The target is the alpha subunit of protocatechuate 3,4-dioxygenase from Pseudomonadota.

Target sequence: MKIDKKGFNLKNSKNILDETPFQTAGPFLHIGCMPNKIKINNLYKNDLGEVPFKNKNEIEMIIIEGSVFDGNGIALDDVMLETWQCDEKGQFFEDNGFARFIPDKLTKQFKLFTVKPGQVENLDGKNQSPHICLLISSRGLNMTLNTRIYFEGDDLINDPILSMVKNNKGNIDSLVAKKIKKNVYVFDVFLQGDKETVFFDI

Starting nanobody, numbered sequentially along the chain: QVQLQESGGGLVQPGGSLRLSCAASGSISSFDLMGWYRQPPGKQREWVATIFNTGSTLYADSVKGRFAISRDNAKNTVYLQMNDLKPEDTAVYYCNAYKNRKDSWGQGTQVTVSS

A model of the two together, with the target as the first chain:
């Protein structure tokens, strides 16, 4: 199975439609595309807000900050970010774990206040390391870019998604949020260029 | 530039209590999180407790159940209630405030737990 790693390119909708995601929708992309397959864009009719786990007591909270950079290194404020994750115990819920937010117009930074997700236990015994699924959209993209946020300090060696990225010569480091202090991670997204973030084909 | 000033440290016997205060020169409600760190003698600074702007709190395992962090936005003050103090809690305690990749630190207050 080949992971169809795409760099971000500004393409019109015709180019996007000509690519056949069914040919690239292997087991890895099937897992990575679960937000679209579960219709994350339609799962919540109401505003999801910037905090995906409300009313949680005694839950370890984290902040994920970052910017979305274009190919010239310019931070963008006209993108929308959508996230989907399990809870701290690795459990997914239909009514929790989703957030939608945009970068701040002044700082060009996005912020996500959330819980640190737990390890995801798969039925085949292959566990996924803690991660957050991230979707990025903008008017200029005419498509949704799919990626993941992994965490510095976690055991990433046995994650099957990262293994497939590595086997396809993808940049694992582009998927790992850097821990800058207790409870705070930085995850910058690079749409193009030498630091380009790994994106998954739907 | 928000300035942070700790107070309430001192000498206390094992099993005793202290309440640390961290007074800010400006509004604390705008920070994403605030917290307490400590530096034991001859060791690196270590995390003790965090309070998020949402009100959620977190504690290091070594202090969970004995320490409680809280805040009073009207007084621009964050507190650390320390109960059942042990000799290993001896340290300089630092207040921290965080927003937008920037840390503000206090000067520290000494807590000594000794019989």
């Amino acid at each position: 199975m080949k992971i169809d790693k795409k760099g971000f390119n500004l393409k019109n909708s015709k180019n996007i439609l000509d690519e056949t995601p069914f040919q690239t929708a292997g087991p890895f992309l099937h897992i990575g595309c679960m937000p679209n397959k579960i219709k994350i864009n339609n799962l919540y009719k109401n505003d999801l807000g910037e905090v995906p786990f409300k009313n949680k007591n005694e839950i370890e909270m984290i902040i994920i900050e970052g910017s979305v950079f274009d190919g010239n290194g310019i931070a963008l404020d006209d993108v929308m970010l959508e996230t989907w994750q399990c809870d701290e115990k690795g459990q997914f819920f239909e009514d929790n774990g989703f957030a939608r937010f945009i970068p701040d117009k002044l700082t060009k930074q996005f912020k996500l206040f959330t819980v640190k997700p737990g390890q995801v236990e798969n039925l085949d015994g292959k566990n996924q390391s803690p991660h957050i699924c991230l979707l990025i959209s903008s008017r200029g993209l005419n498509m949704t870019l799919n990626t993941r946020i992994y965490f510095e300090g976690d055991d990433l060696i046995n994650d099957p998604i990262l293994s497939m990225v590595k086997n396809n010569k993808g940049n694992i480091d582009s998927l790992v949020a850097k821990k800058i202090k207790k409870n705070v991670y930085v995850f910058d997204v690079f749409l193009q260029g030498d630091k380009e973030t790994v994106f998954f084909d739907i | 530039q928000v300035q942070l000033q700790e107070s309430g440290g001192g000498l206390v016997q094992p099993g005793g209590s202290l309440r640390l205060s961290c007074a800010a020169s400006g509004s604390i409600s705008s920070f994403d999180l605030m917290g307490w760190y400590r530096q034991p003698p001859g060791k690196q600074r270590e995390w003790v407790a965090t309070i998020f702007n949402t009100g959620s709190t977190l504690y290091a395992d070594s202090v969970k159940g004995r320490f409680a962090i809280s805040r009073d936005n009207a007084k621009n003050t964050v507190y650390l209630q320390m109960n059942d103090l042990k000799p290993e809690d001896t340290a300089v305690y630092y207040c921290n405030a965080y927003k937008n990749r920037k840390d503000s630190w206090g000067q520290g207050t000494q807590v000594t737990v000794s019989s």

Every structure and every effect on binding described here is a computational prediction, not a measurement.

## Variant 1: S56->I and N100->M

With S56->I in CDR2 and N100->M in CDR3, the binder is predicted to grip the target better than the starting design does. S56 only grazes target M61, whereas isoleucine rests against both M61 and F113, a hydrophobic patch that suits a branched, nonpolar side chain. M100 gives up the asparagine's hydrogen bond to target K111 and lies against T107 instead. Elsewhere, binder D32 loses contact with target F113, and binder L33 slips back from target I63.

The added hydrophobic contact at 56 is a plausible source of the gain, though the mutations are not tested apart. Both carry forward as the current lead.

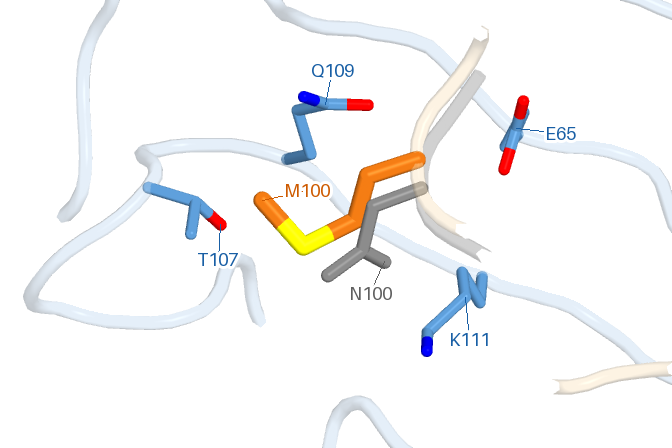
N100->M beside target T107 and K111, with the old side chain in gray, the new one in orange and target residues in blue. Only one of the repeated predictions is pictured each time, with dashes for its possible hydrogen bonds; the text counts only contacts that most of the models share.

## Variant 2: N53->E, Y98->E and K99->G

Predicted binding after N53->E in CDR2 and Y98->E and K99->G in CDR3 is sharply reduced. The variant has no reliable placement on the target, so only the old contacts offer clues. Binder N53 and K99 make no lasting contact in the current lead, but Y98 hydrogen-bonds to target E65 and lies against E65, I180, K181 and V184. Glutamate would remove that broad ring and bring a negative charge toward E65, while glycine could loosen the loop.

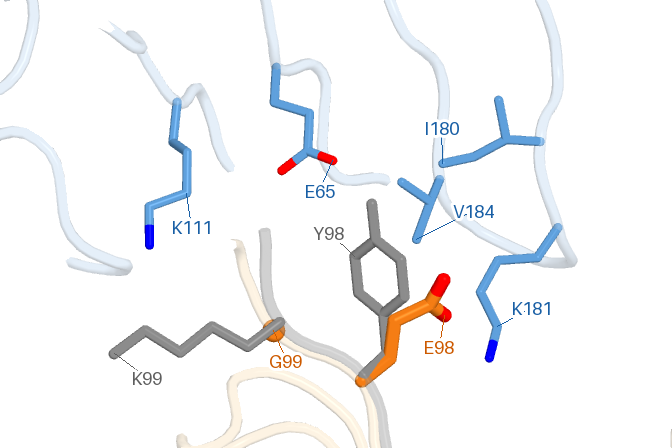
Y98->E and K99->G laid onto the earlier design's pose, near target E65, I180, K181 and V184.

## Variant 3: L33->I and M100->K

All told, the variant with L33->I in CDR1 and M100->K is expected to bind much more weakly. L33 skims target I63 and the stretch from K181 to V184, while isoleucine settles against I63 alone. K100 loses the methionine's contact with target T107 and only brushes E65, T107 and Q109, forming no salt bridge. Its charge may be unwelcome near target K111, but these small shifts do not fully explain so large a drop.

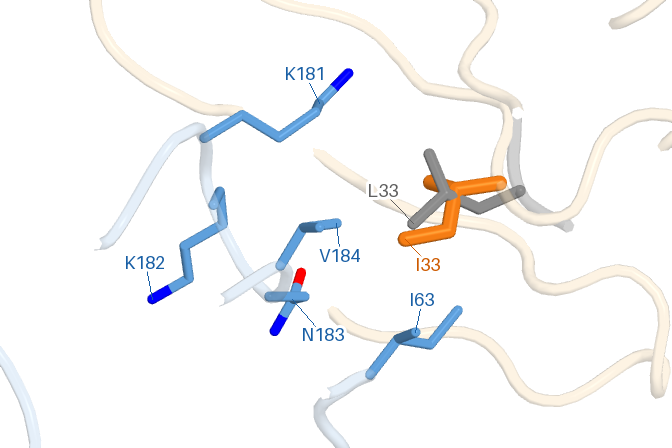
L33->I with target I63 and K181 through V184.

## Variant 4: T50->L, T54->V and L58->A

With T50->L, T54->V and L58->A, all in CDR2, the modelled grip is worse. L50 reaches target K182 but cannot make the threonine's hydrogen bond to N183. V54 touches target F113 just as T54 does. A58 is too short to keep the leucine's contact with target M61. The losses at 50 and 58 are the likelier causes, and the current lead stays.

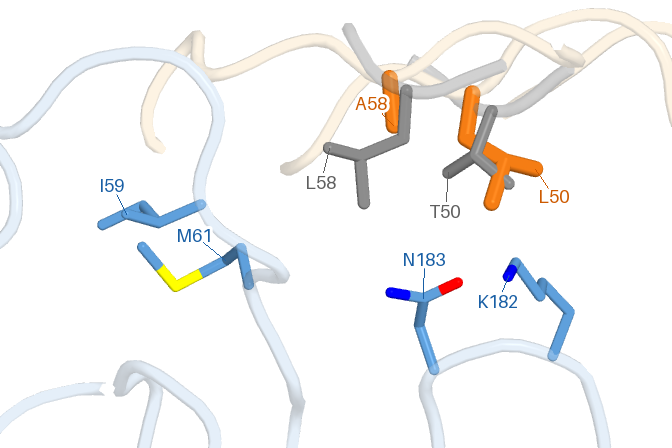
T50->L and L58->A near target M61, K182 and N183.

## Variant 5: T50->H and L58->N

Binding after T50->H and L58->N is predicted to improve. Histidine keeps the hydrogen bond to target N183 and adds contact with K182. N58 trades the leucine's nonpolar contact with target M61 for hydrogen bonds to the backbone of I59 and M61, and also bonds to N183.

An amide can both donate and accept hydrogen bonds, which suits exposed backbone where a loop runs into a strand. Compared with variant 4, this suggests that both positions benefit from polar groups. Both mutations join the current lead.

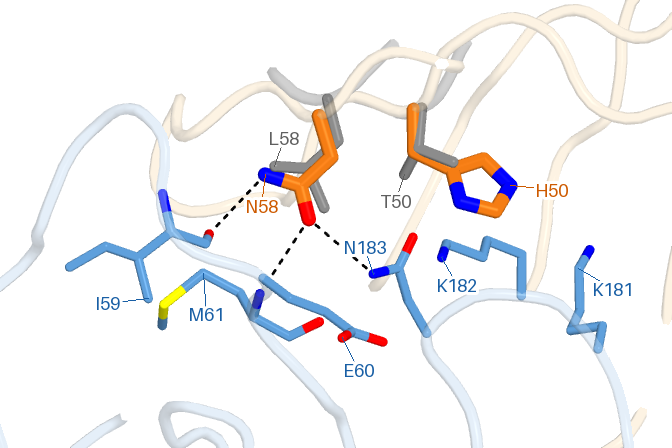
L58->N and T50->H with target I59, M61, K182 and N183.

## Variant 6: D32->S and N96->R

All told, the variant with D32->S in CDR1 and N96->R in CDR3 is predicted to bind far more weakly, and its position on the target is uncertain. In the current lead, D32 forms a salt bridge with target K111 and touches F113, although it sits close to the like-charged E65. Serine would relieve that repulsion but forfeit the bridge. N96 hydrogen-bonds to target K181, where arginine would set a bulky positive group against another positive charge. Either mutation could be responsible.

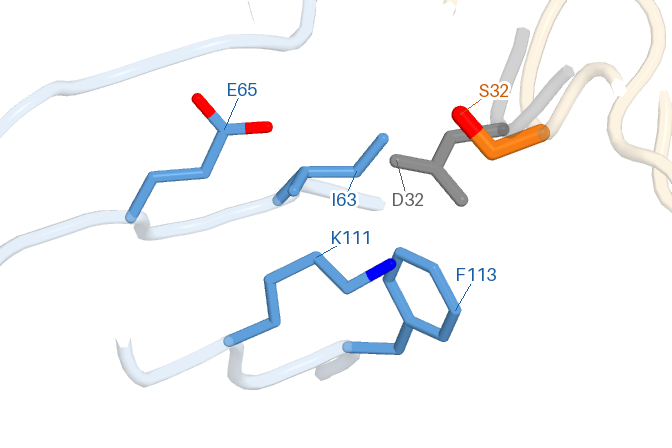
D32->S laid onto the earlier design's pose, beside target E65, K111 and F113.

## Variant 7: L33->F and H50->T

With L33->F and H50->T, the binder is expected to hold the target less well. Phenylalanine makes fuller contact than leucine, reaching target I63, K181 and V184. T50 keeps the hydrogen bond to N183 but drops the contact with K182. Binder R101 gains a salt bridge with target E65, while binder Y98 loses target I180. The larger ring may crowd its neighbors, but the contacts alone do not settle the cause.

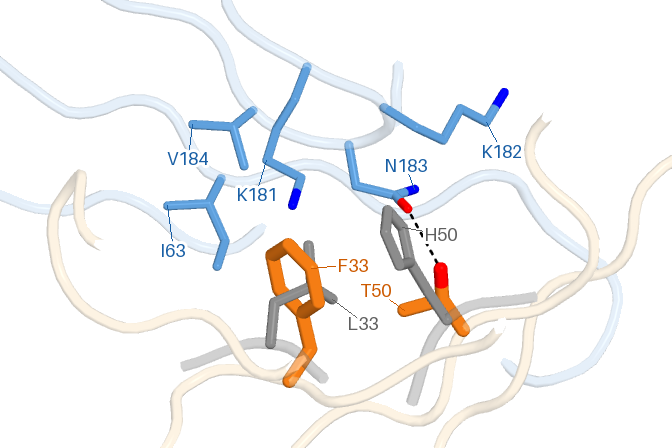
L33->F and H50->T near target I63 and K181 through V184.

## Variant 8: N53->L and Y98->N

Computed binding after N53->L and Y98->N falls steeply. N53 rests against target F113 in the current lead, and leucine, although more hydrophobic, finds no stable partner. N98 keeps only the contact with target K181, losing I180, V184 and the hydrogen bond to E65. Binder H50 moves closer to target N183. Together with variant 2, this suggests that a short side chain at 98 cannot span its site.

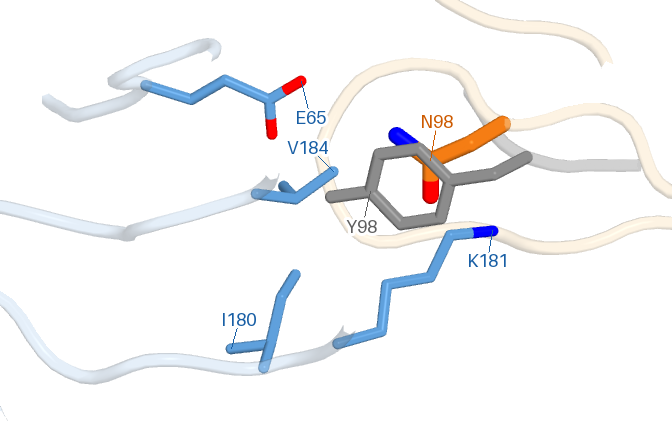
Y98->N with target E65, I180, K181 and V184.

## Variant 9: D32->R, F52->W and R101->N

All told, the variant with D32->R, F52->W in CDR2 and R101->N in CDR3 is predicted to bind much more weakly, with no dependable docked structure. Arginine at 32 would reverse the charge facing target K111. F52 sits against target M61, I63 and N183, where tryptophan may be too large. R101 lies along target V186 and forms a salt bridge with D188, which a short, neutral asparagine cannot reproduce.

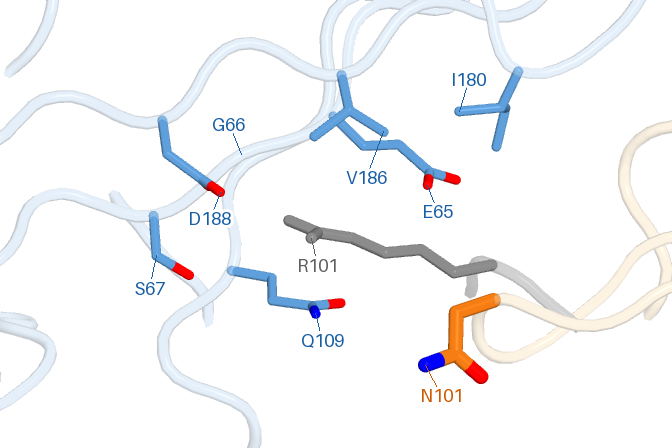
R101->N laid onto the earlier design's pose, near target E65, V186 and D188.

## Variant 10: F52->P, I56->A and R101->K

With F52->P, I56->A and R101->K, the predicted grip is far worse. Proline loses the ring's contacts with target M61, I63 and N183. A56 leaves target N55 and M61 and touches N57 instead. K101 keeps target V186 and hydrogen-bonds to E65 through the backbone, but loses the D188 salt bridge despite its positive charge.

New contacts from binder N58 to target E60 and from binder M100 to target K111 do not compensate. The loss of hydrophobic cover and of the bridge may both contribute.

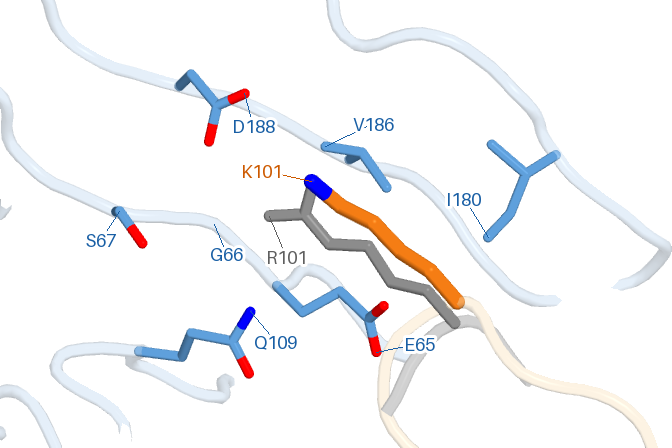
R101->K with target E65, V186 and D188.

## Variant 11: H50->T and F52->L

Predicted binding after H50->T and F52->L is greatly reduced. T50 gives up target K182 but still bonds to N183 and sits against it, and binder N58 gains contact with target E60. Leucine at 52 shifts to target F113, leaving M61, I63 and N183. Threonine preserves the hydrogen bond at 50, so the missing ring is the stronger suspect: hydrophobicity at 52 may not suffice without the phenylalanine's shape.

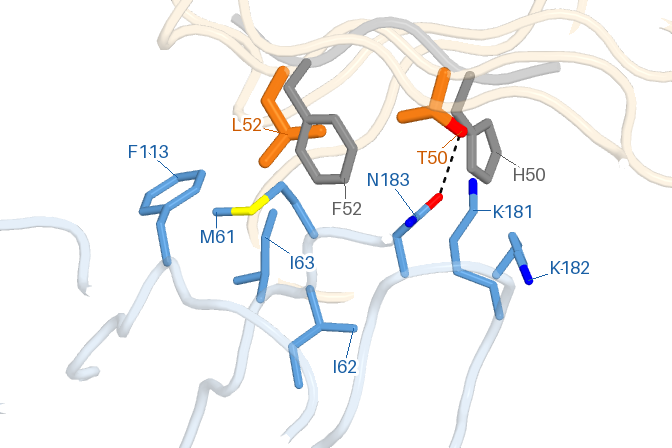
F52->L and H50->T with target M61, I63, F113, K182 and N183.

## Variant 12: R101->S and D103->I

All told, the variant with R101->S and D103->I in CDR3 is expected to bind far more weakly, and no binding mode can be trusted. In the current lead, R101 pairs with target D188 and D103 pairs with target K181. Neither replacement carries a charge, so the loop probably loses its electrostatic anchoring on this side.

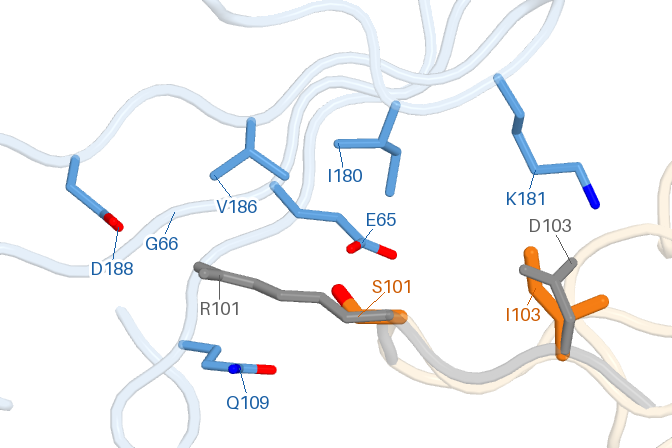
R101->S and D103->I laid onto the earlier design's pose, near target K181, V186 and D188.

## Variant 13: H50->T, Y98->R and M100->N

With H50->T, Y98->R and M100->N, the binder is predicted to grip the target better. R98 gives up the tyrosine's contacts with target I180 and K181, but keeps V184 and replaces the hydrogen bond to E65 with a salt bridge. Arginine offers both the reach that glutamate and asparagine lack and a charge complementary to E65.

M100 only grazes the target in the current lead, and asparagine restores the hydrogen bond to K111. T50 loses target K182 but stays bonded to N183. Binder D32 gains target I63, binder F52 moves from I63 to I62, and binder N58 gains E60. No mutation can take sole credit, though the gain shows that threonine at 50 is tolerated in this setting. All three enter the current lead.

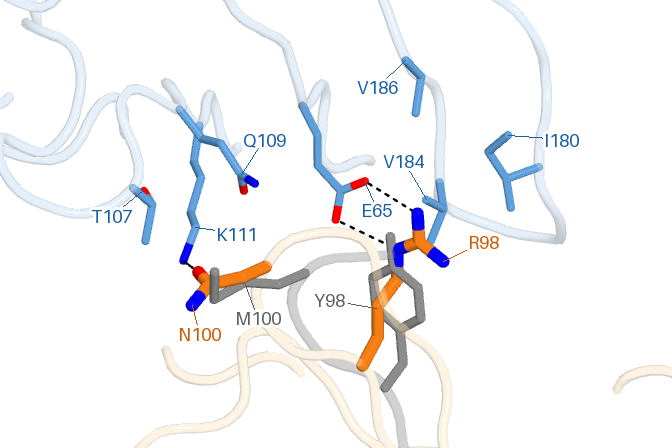
Y98->R and M100->N with target E65, K111 and V184.

## Variant 14: N58->S, R101->Q and D103->N

Modelled binding after N58->S, R101->Q and D103->N drops sharply, and the placement is unreliable. Serine is probably too short for the asparagine's hydrogen bonds to target I59, M61 and N183. R101 now lies against target E65, Q109 and V186 while pairing with D188, and D103 pairs with K181. The neutral amides stay polar but cannot form those salt bridges, which hints that charge itself matters.

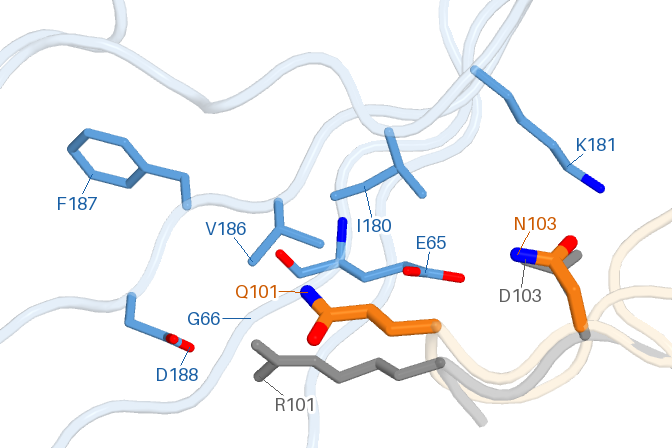
R101->Q and D103->N laid onto the earlier design's pose, near target K181, V186 and D188.

## Variant 15: N53->E and T57->I

All told, the variant with N53->E and T57->I in CDR2 is predicted to bind about the same. E53 touches target F113 more lightly than asparagine does, while binder T54 picks up contact with that ring. Neither side chain at binder position 57 engages the target. The tolerance of E53 here suggests that the CDR3 mutations drove the loss in variant 2. The current lead is kept.

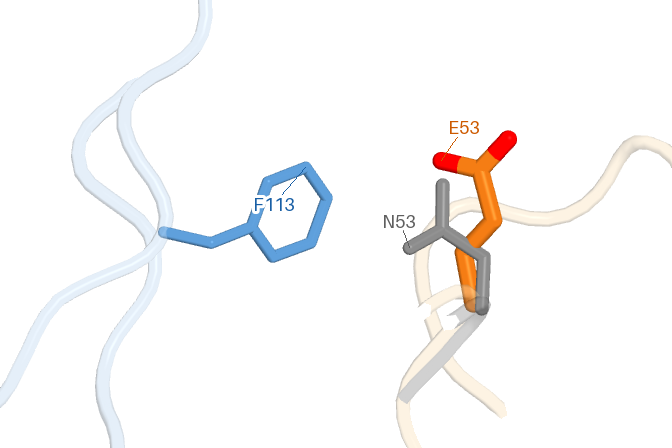
N53->E beside target F113.

## What the predictions favor

Variant 13 is the best design overall, with a confidently modelled interface and far better predicted binding than the start. Its net mutations are S56->I, L58->N and Y98->R.

Final sequence: QVQLQESGGGLVQPGGSLRLSCAASGSISSFDLMGWYRQPPGKQREWVATIFNTGITNYADSVKGRFAISRDNAKNTVYLQMNDLKPEDTAVYYCNARKNRKDSWGQGTQVTVSS

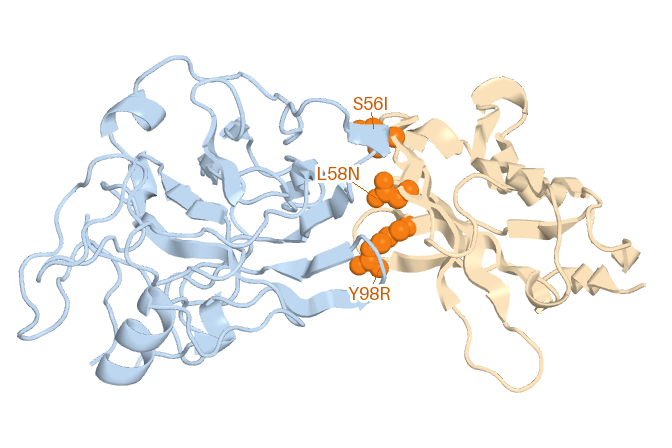
The final complex, with the target in pale blue, the binder in pale orange and side chains that differ from the start as orange spheres.

The predictions favor hydrophobic cover over the target's M61 to F113 patch, supplied by binder F52 and I56, with framework W47 against target K182. Beside that patch they favor hydrogen bonds: binder N58 to the target backbone at I59 and M61, and threonine or histidine at 50 to N183.

The target's charges are best met by opposite ones, with binder D32 facing K111, R98 facing E65, R101 facing D188 and D103 facing K181. Binder N96 and N100 add neutral hydrogen bonds to target K181 and K111. Binder positions 53 and 57 appear more forgiving.

The changes to avoid are replacing F52 or L33, putting a short or acidic side chain at 98, placing positive charge at 32, 96 or 100, and removing the salt bridges. Even lysine at 101 loses target D188. Each of these was tried alongside other mutations, so the overall pattern is firmer than the verdict on any single position.